Antibody replacements against a Spirurina RBD domain-containing protein

The target is an RBD domain-containing protein from the nematode group Spirurina, possibly just one domain of it.

Target sequence: MRANDLIQLQSRYPSMELDRRLEQCSTFNVEYVDEEGRIIETADKVQPLPRQKLHECLDAKLRQWGLSPEYVAFFVENSRTPLPDNCDAGYLAGHRIVVRA

Starting antibody Fv: VH: QVQLQQSGAELMNPGASVKISCKSTGYTDTSYSIEWVKQRPGHGLEWMGEILPKSGLTNHNEKFKGKAIFTADASSNTAYMELSSLTSEDSAVYYCARVVIVGNTYEQYWGQGTLVTVSA VL: DVLMTQTPLSLPVSLGDQASISCRSSQTLSLFYGGNSLEWYLQKPGQSPKLLIYKVSNRYSGVPDRVSGSGSGTDFTLKISRVEAEDLGVYYCFQTSQWPHTFGGGTKLEIK

Modelled complex:
């Protein structure tokens, strides 16, 4: 185990940490799902700008999907804990992100 | 058929550390979280936090930050919780649970619990 | 933290009775991204908890239709229309809409 590989996600959830073992990957994948967990839309290989916040990074995609950024939540995989609103999108590289509205 | 098998009961001295394992068998290759729950007599159930073994995400109830460390070995389908600086307040049954959303299915699987007893 | 208050703490019944268990949250549990994340669990002596109800009112696989959940906002209820021996144990509500996730204090359903 590499103790220094953990990245603490923003102060709203101070006890939430994500493994940074995916340093060679700069993109992440997004799935928009319905209340039953069925995939409605996907966005693969999303590339954030440096220090870009997650909601800024996905704003255009969300609007294309008919979603308002203020009425969605983002999750890593099947976690039941939403990502912080101002999460840096670069920290999500190499992960699967789920959007729920 | 998914099953969770936890390591056996532990009798521990105050100040020691203990590491509890939670092994998934019958697993299909889907993303999941392992959640940890403490049950102390007279105190009901407490959510301690979660680990997502594939992504490495951990999320602690702040009450247990510094007390519990969550790790996982995805190659063996085993999650771990280490409790440090044990006191009598840590005497409890500890459960792991696997939470899975597969299509329209909301599925949970629970380990059998691990009794930790910290001598006075 | 969201405090989940269950009443009653103990609910003595006869087999065949209707049982009703209340769970009240200290904050509204409604979420913009999928409604309430309120769950109900049953724990029998010597066993791990078992999920009965998720998202307030959805029965988990294998849960009989005599068990139902309802509620919104801060007030939630679990009902068992005809109590059977297999329903006895301690019931917990659990919220996942707010961090950290929290359980209610439990309600013991027992024969009078």
């Amino acid at each position: 185990m590499r103790a220094n590989d953990l990245i603490q996600l923003q102060s709203r959830y101070p006890s939430m940490e994500l493994d940074r073992r995916l340093e060679q990957c700069s993109t992440f994948n997004v799935e928009y799902v319905d209340e039953e967990g069925r995939i409605i839309e996907t966005a693969d290989k999303v590339q954030p700008l440096p220090r870009q916040k997650l909601h800024e990074c996905l704003d255009a995609k969300l609007r294309q999907w008919g979603l308002s950024p203020e009425y969605v939540a983002f999750f890593v995989e099947n976690s039941r804990t939403p990502l912080p609103d101002n999460c840096d999108a670069g920290y999500l590289a190499g992960h699967r992100i789920v959007v729920r509205a | 058929q998914v099953q969770l098998q936890q390591s056996g009961a532990e009798l521990m001295n105050p100040g020691a550390s203990v590491k509890i394992s939670c092994k998934s068998t019958g697993y299909t290759d889907t993303s999941y979280s392992i959640e940890w729950v403490k049950q102390r007599p007279g105190h009901g159930l407490e959510w301690m936090g979660e680990i997502l073994p594939k992504s490495g995400l951990t999320n602690h109830n702040e009450k247990f930050k510094g007390k519990a460390i969550f790790t996982a070995d995805a190659s063996s389908n085993t999650a771990y919780m280490e409790l440090s600086s044990l006191t009598s307040e840590d005497s409890a049954v500890y459960y792991c649970a696997r939470v899975v959303i597969v299509g329209n299915t909301y599925e949970q699987y629970w380990g059998q619990g691990t009794l930790v007893t910290v001598s006075a | 933290d969201v405090l989940m208050t269950q009443t009653p703490l103990s609910l003595p019944v006869s087999l065949g009775d209707q049982a009703s268990i209340s769970c009240r949250s200290s904050q509204t549990l409604s979420l913009f991204y999928g409604g309430n994340s309120l769950e109900w669990y049953l724990q029998k002596p010597g066993q791990s908890p078992k999920l009965l109800i998720y998202k307030v009112s959805n029965r988990y696989s294998g849960v009989p239709d005599r068990v139902s959940g309802s509620g919104s906002g801060t007030d939630f209820t679990l009902k068992i229309s005809r109590v059977e021996a297999e329903d006895l144990g301690v019931y917990y509500c659990f919220q996942t809409s707010q961090w950290p996730h929290t359980f209610g204090g439990g309600t013991k359903l027992e024969i009078k």

The site centers on a target loop carrying Asn78, Ser79, Arg80 and Thr81, beside strand residues Ala73, Phe75, Val76 and Arg100. Antibody residues are marked VH or VL and numbered sequentially along each chain; unmarked residues are the target's. All structures and binding outcomes here come from computation, not experiment. Each design is built on and compared with the current lead, initially the starting Fv.

1. Q: What does VL Pro100Thr do? A: It is predicted to be helpful and becomes the current lead. Neither side chain at this CDR-L3 position steadily touches the target. Elsewhere, VH Lys54 gains packing against Glu77 and VH Ile101 against Asn78 and Ser79, suggesting an indirect effect.

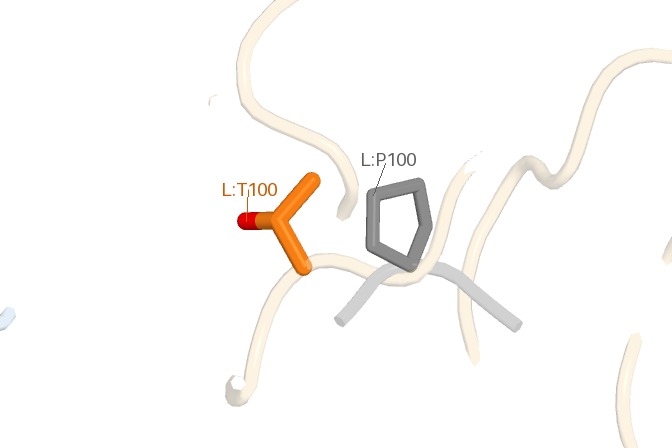
VL Pro100Thr, with no target residue near enough to draw; close-ups show old side chains gray, new ones orange and target residues blue. Dashes in these pictures mark polar contacts in a single prediction; some don't hold up in repeat predictions, and the text doesn't count them.

2. Q: How does VH Leu57Val fare? A: It comes out behind in the prediction. In CDR-H2, leucine packs against Leu18 and Val76, whereas valine only grazes the target, and neighboring contacts with Glu77 disappear. The shorter side chain probably lacks the reach.

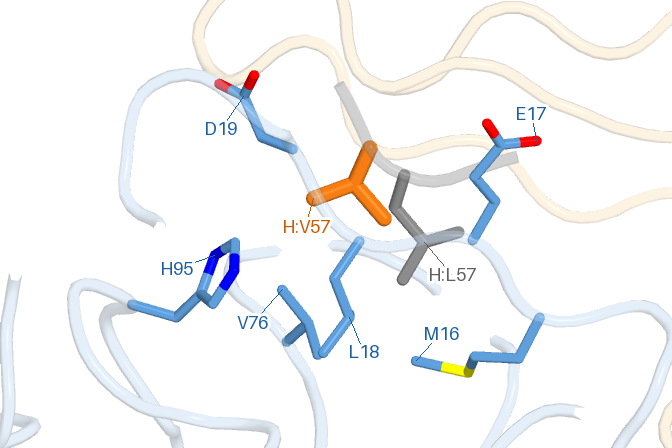
VH Leu57Val with Glu17, Leu18, Val76 and His95.

3. Q: What about VH Ile101Val/VL Phe32Arg? A: The predicted effect is positive, and both are carried forward. In CDR-H3, valine keeps the backbone hydrogen bond to Asn78 but gives up packing on Ser79 and Arg100. In CDR-L1, arginine retains phenylalanine's contact with Tyr71 and adds Glu70 packing and a salt bridge to Asp85. That charge pairing may help, though neither replacement is tested alone.

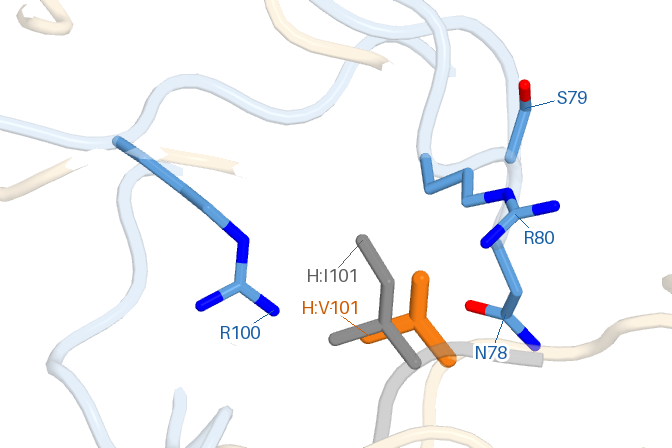
VH Ile101Val with Asn78, Ser79, Arg80 and Arg100.

4. Q: What follows from VL Phe94Ile/VL His101Lys? A: This design is more likely to bind, by the model, and becomes the current lead. In CDR-L3, isoleucine loses phenylalanine's marginal contact with Arg80. Lysine keeps histidine's hydrogen bond to Thr81 and packs against Thr81 and Arg80, despite the latter's like charge. The pose shifts, and VH Lys54 forms a salt bridge with Glu77. The two contributions cannot be separated here.

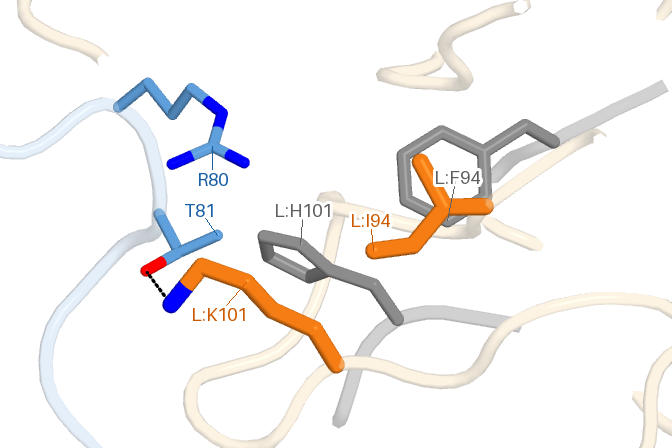
VL Phe94Ile/VL His101Lys with Arg80 and Thr81.

5. Q: How does VL Ser37Glu/VL Trp99Leu compare? A: The pair is predicted to be harmful. Serine only brushes Arg80, and glutamate makes no steady contact. In CDR-L3, tryptophan covers Val76, Leu83 and Pro84, while leucine reaches only Pro84, and the pose moves. Reduced hydrophobic coverage is a plausible cause, though not an isolated one.

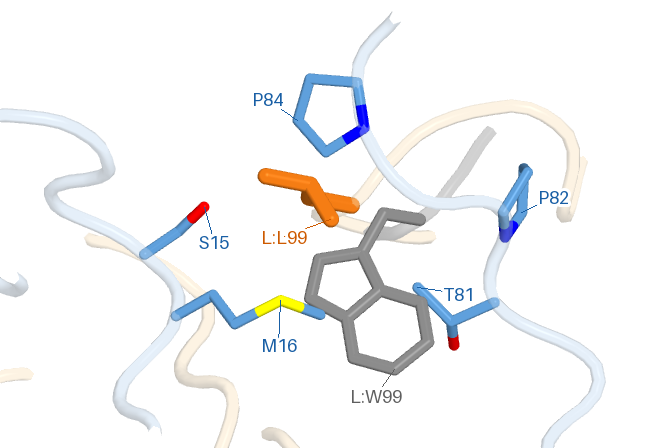
VL Trp99Leu with Thr81, Pro82 and Pro84, the old binder overlaid on the new pose.

6. Q: What does VH Leu57Asn/VL Thr96Ala do? A: Its predicted effect is negative. VH Leu57 now merely grazes Leu92; asparagine packs on Tyr91 and hydrogen-bonds to its backbone. In CDR-L3, alanine trades threonine's Thr81 packing for Arg80 packing and a backbone hydrogen bond to Thr81. These contacts do not readily explain the decline.

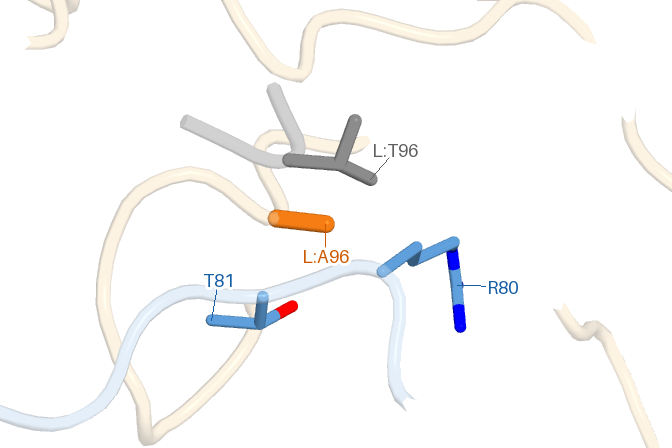
VL Thr96Ala with Arg80 and Thr81.

7. Q: What happens with VL Lys101His? A: This reversal comes out behind in the prediction. Histidine still bonds to and packs on Thr81, but Arg80 packing goes, as does VL Thr96's contact with Thr81. Lysine is therefore favored in this background, perhaps because its long chain's packing outweighs the repulsion.

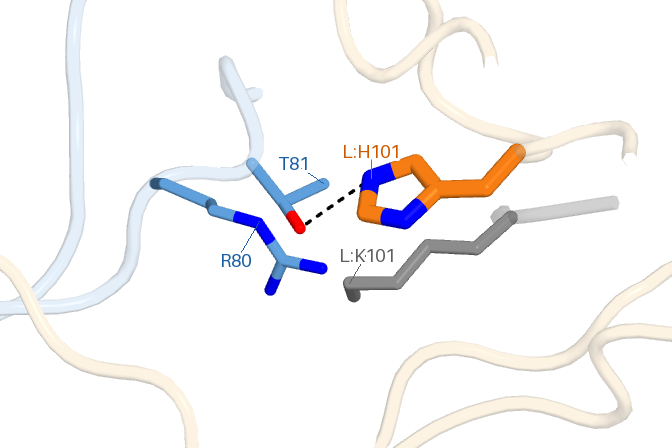
VL Lys101His with Arg80 and Thr81.

8. Q: How does VH Leu57Thr/VH Tyr106Asp fare? A: It is predicted to be strongly deleterious. Threonine, like leucine, scarcely meets the target. In CDR-H3, aspartate swaps tyrosine's packing on Arg80 for a salt bridge, while the pose shifts and VH Lys54 loses its bridge to Glu77. The ring may matter more than added charge, but either replacement could be responsible.

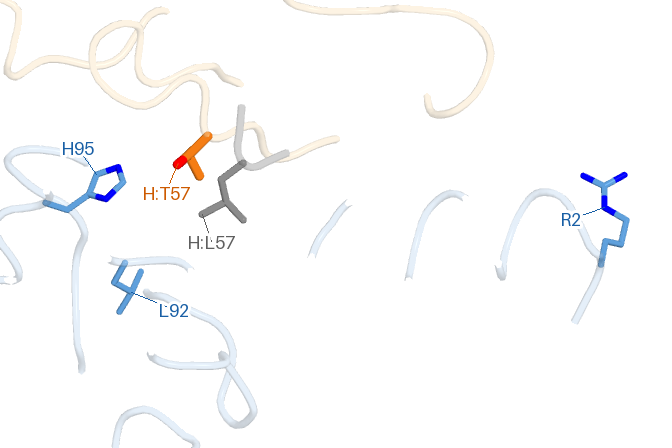
VH Leu57Thr with Arg2, Leu92 and His95.

9. Q: What about VH Ser31Glu? A: It is predicted to be neutral and is not kept. In CDR-H1, serine lightly touches Glu77 and Asn78. In a shifted pose, glutamate gains a salt bridge to Arg96 and a backbone hydrogen bond to Asn78, but sits against like-charged Glu77. Attraction and repulsion may cancel.

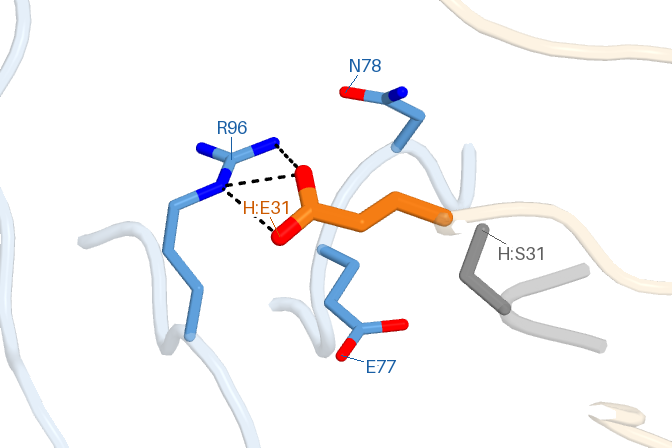
VH Ser31Glu with Glu77, Asn78 and Arg96.

10. Q: What follows from VL Leu31Glu/VL Arg32Gln? A: The design is far less likely to bind, by the model. Glutamate loses leucine's packing on Pro82. Glutamine only skims Ala73, giving up arginine's Tyr71 and Val72 contacts and its Asp85 salt bridge, and the pose changes. CDR-L1 seems to need nonpolar packing, positive charge or both here.

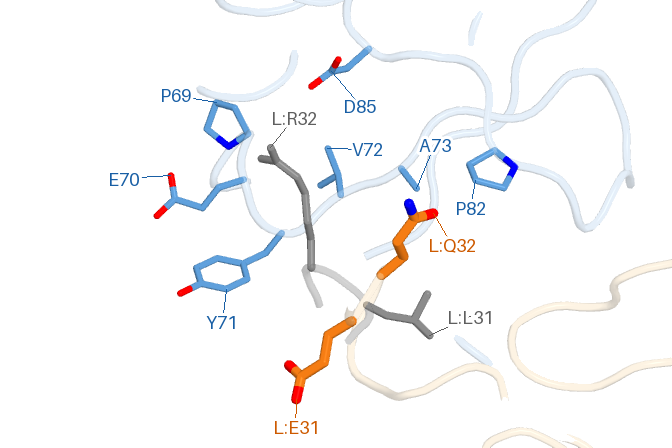
VL Leu31Glu/VL Arg32Gln with Tyr71, Val72, Ala73, Pro82 and Asp85.

11. Q: What does VH Glu35Ile do? A: The predicted effect is strongly negative, and the complex can no longer be modelled with confidence. This CDR-H1 glutamate forms a salt bridge with Arg80, which isoleucine cannot supply. The pairing probably anchors the interface.

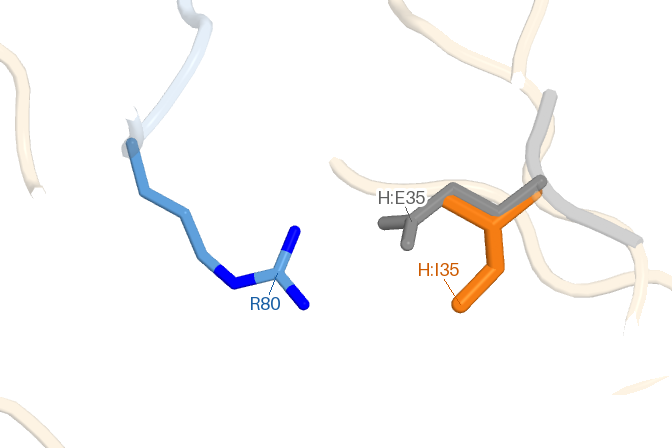
VH Glu35Ile with Arg80, overlaid on the current lead's pose.

12. Q: How does VH Ser55Asn/VL Ser97Leu compare? A: It comes out far behind in the prediction. In CDR-H2, asparagine preserves serine's hydrogen bond and packing with His95 and also reaches Leu22. In CDR-L3, leucine stays as peripheral as serine. The pose shifts, and VL Thr96 and VL Lys101 stop packing on Thr81. Extra bulk may disturb the fit, though the contacts hardly explain so large a drop.

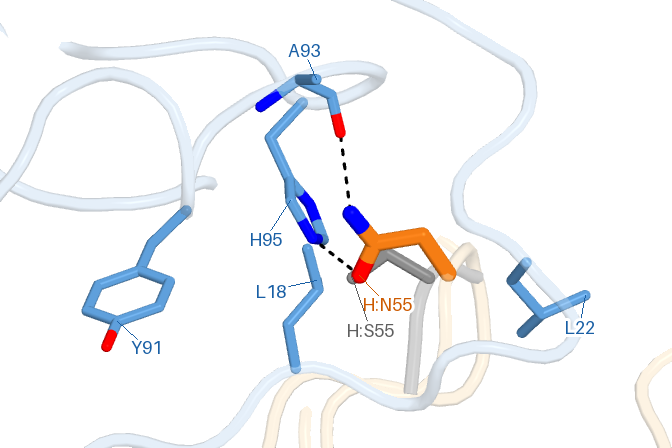
VH Ser55Asn with Leu22 and His95, the old binder overlaid on the new pose.

13. Q: What happens with VH Val101Met/VL Tyr33Lys? A: The pair is predicted to be deleterious. Methionine keeps valine's contacts and adds Phe75 and Arg100. In CDR-L1, tyrosine spans Ala73, Phe75, Arg100 and Ala101, whereas lysine touches only Ala101. The altered pose also brings VL Lys55 near like-charged Arg100. Losing the ring's broad coverage may outweigh methionine's additions.

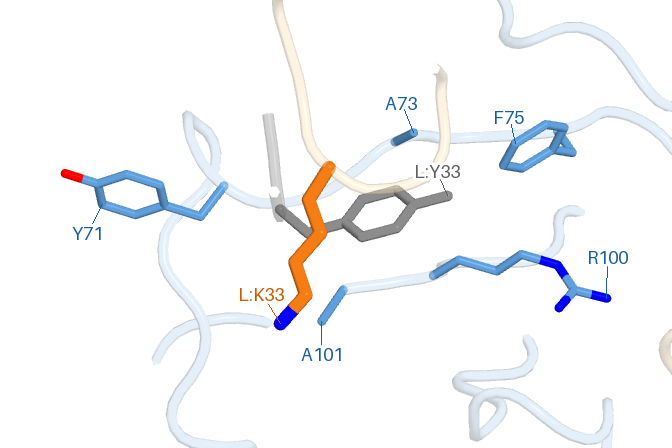
VL Tyr33Lys with Ala73, Phe75, Arg100 and Ala101.

14. Q: What about VH Val99Glu? A: It is predicted to be very harmful, and no reliable pose emerges. This CDR-H3 valine packs against Arg80. Glutamate might seem a natural partner, but VH Glu35 and VL Glu39 already pair with that arginine, so another acid may crowd them while removing nonpolar packing.

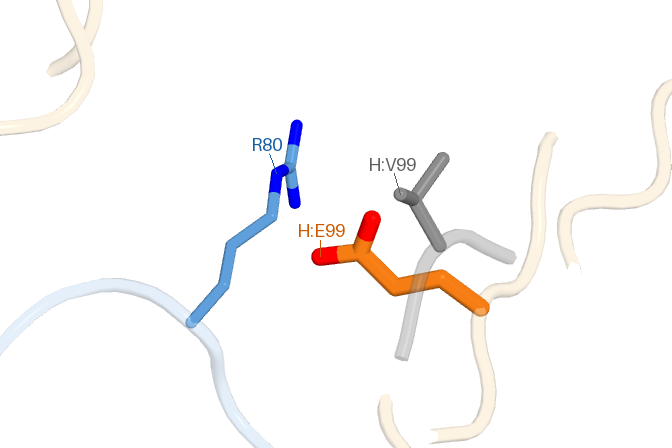
VH Val99Glu with Arg80, overlaid on the current lead's pose.

15. Q: How does VH Gly56Asn fare? A: It is predicted to be harmless, without displacing the current lead. In CDR-H2, glycine just brushes Arg2, while asparagine hydrogen-bonds to Asp19. A bond at the rim may gain little over one with water.

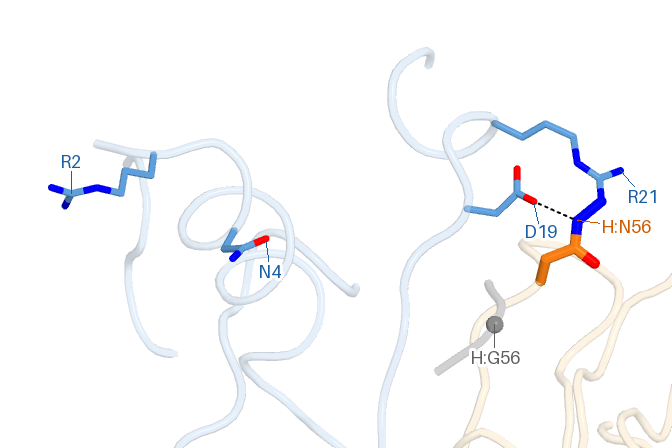
VH Gly56Asn with Arg2 and Asp19.

16. Q: What does VL Gln98Lys do? A: The prediction stays about level, and the replacement is not kept. Both side chains only skirt Thr81, so this CDR-L3 position seems tolerant. VL Lys101 loses its Thr81 contacts, perhaps offset by a new backbone hydrogen bond from VL Thr96.

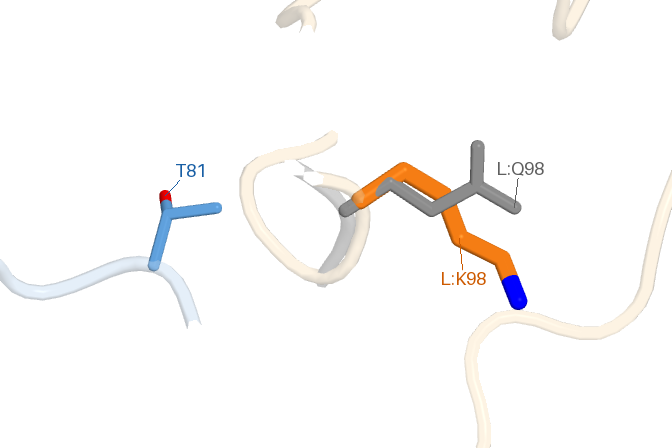
VL Gln98Lys with Thr81.

17. Q: What follows from VH Pro53Val? A: It is predicted to be neutral, leaving the current lead in place. The pose shifts, but neither side chain at this CDR-H2 position steadily contacts the target, which may explain the indifference.

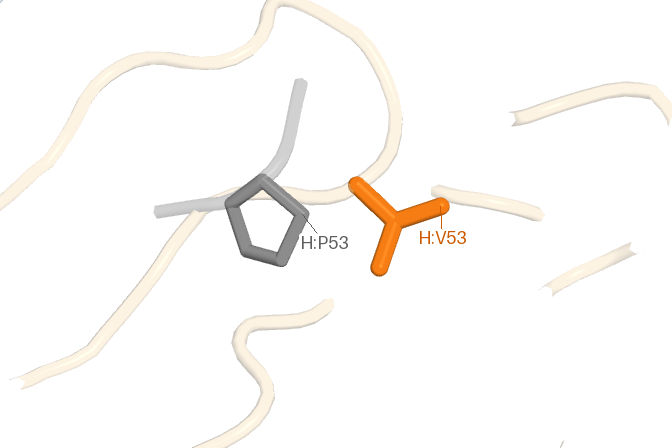
VH Pro53Val, with no target residue near enough to draw.

18. Q: How does VH Ser55Met/VL Tyr33Pro compare? A: The design is much less likely to bind, by the model. Methionine packs on Val76 and His95 but loses serine's hydrogen bond. Proline touches Tyr71 and abandons tyrosine's whole patch, and the pose moves. Either loss could matter, and proline may also distort CDR-L1.

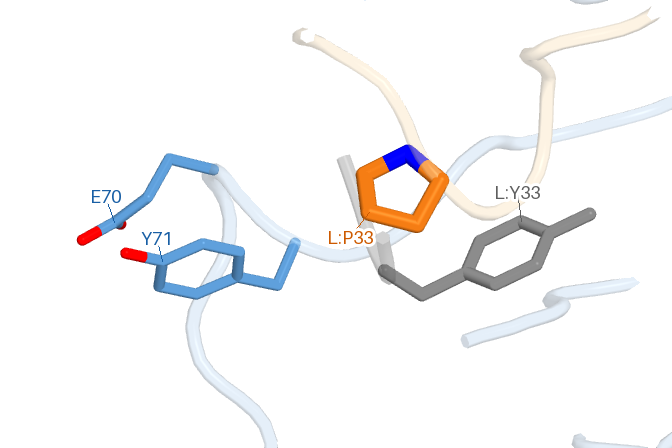
VL Tyr33Pro with Glu70 and Tyr71, the old binder overlaid on the new pose.

The best overall is design 4, carrying VH Ile101Val/VL Phe32Arg/VL Phe94Ile/VL Pro100Thr/VL His101Lys. It comes out far ahead of the starting Fv in the prediction, with a confidently modelled interface.

Final sequence: VH: QVQLQQSGAELMNPGASVKISCKSTGYTDTSYSIEWVKQRPGHGLEWMGEILPKSGLTNHNEKFKGKAIFTADASSNTAYMELSSLTSEDSAVYYCARVVVVGNTYEQYWGQGTLVTVSA VL: DVLMTQTPLSLPVSLGDQASISCRSSQTLSLRYGGNSLEWYLQKPGQSPKLLIYKVSNRYSGVPDRVSGSGSGTDFTLKISRVEAEDLGVYYCIQTSQWTKTFGGGTKLEIK

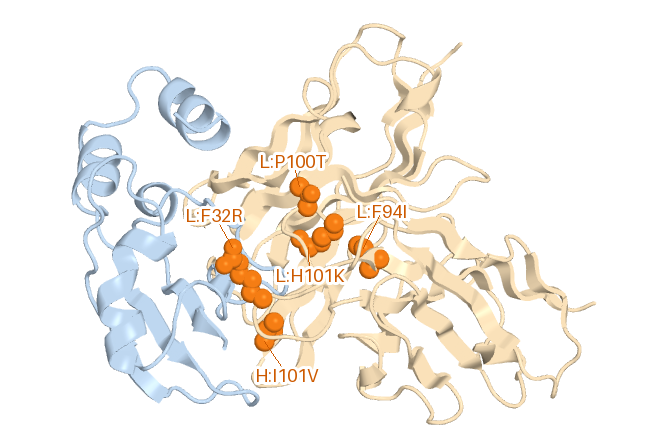
The final complex, with the target pale blue, the binder pale orange and side chains that differ from the start as orange spheres.

The predictions favor a binder that surrounds Arg80 with both charge and packing: acids at VH Glu35 and VL Glu39, and nonpolar surface from VH Val99, VH Val101 and VH Tyr106. Single replacements give the firmest support to VH Glu35, VH Val99 and the long VL Lys101 beside Arg80 and Thr81.

Around that center, with evidence mostly from paired replacements, they favor aromatic rings at VL Tyr33 over Phe75 and Arg100 and at VL Trp99 over Val76, Leu83 and Pro84. They also favor nonpolar VL Leu31 against Pro82, positive VL Arg32 toward Asp85, and a small hydrogen-bonding VH Ser55 at His95. VH Lys54 pairs with Glu77 in the model but is never varied.

The predictions argue against removing the VH Glu35 salt bridge, trading the packing around Arg80 for more acids, replacing those aromatic rings, or shortening VH Leu57. Extra polar contacts at the rim bring no clear predicted gain.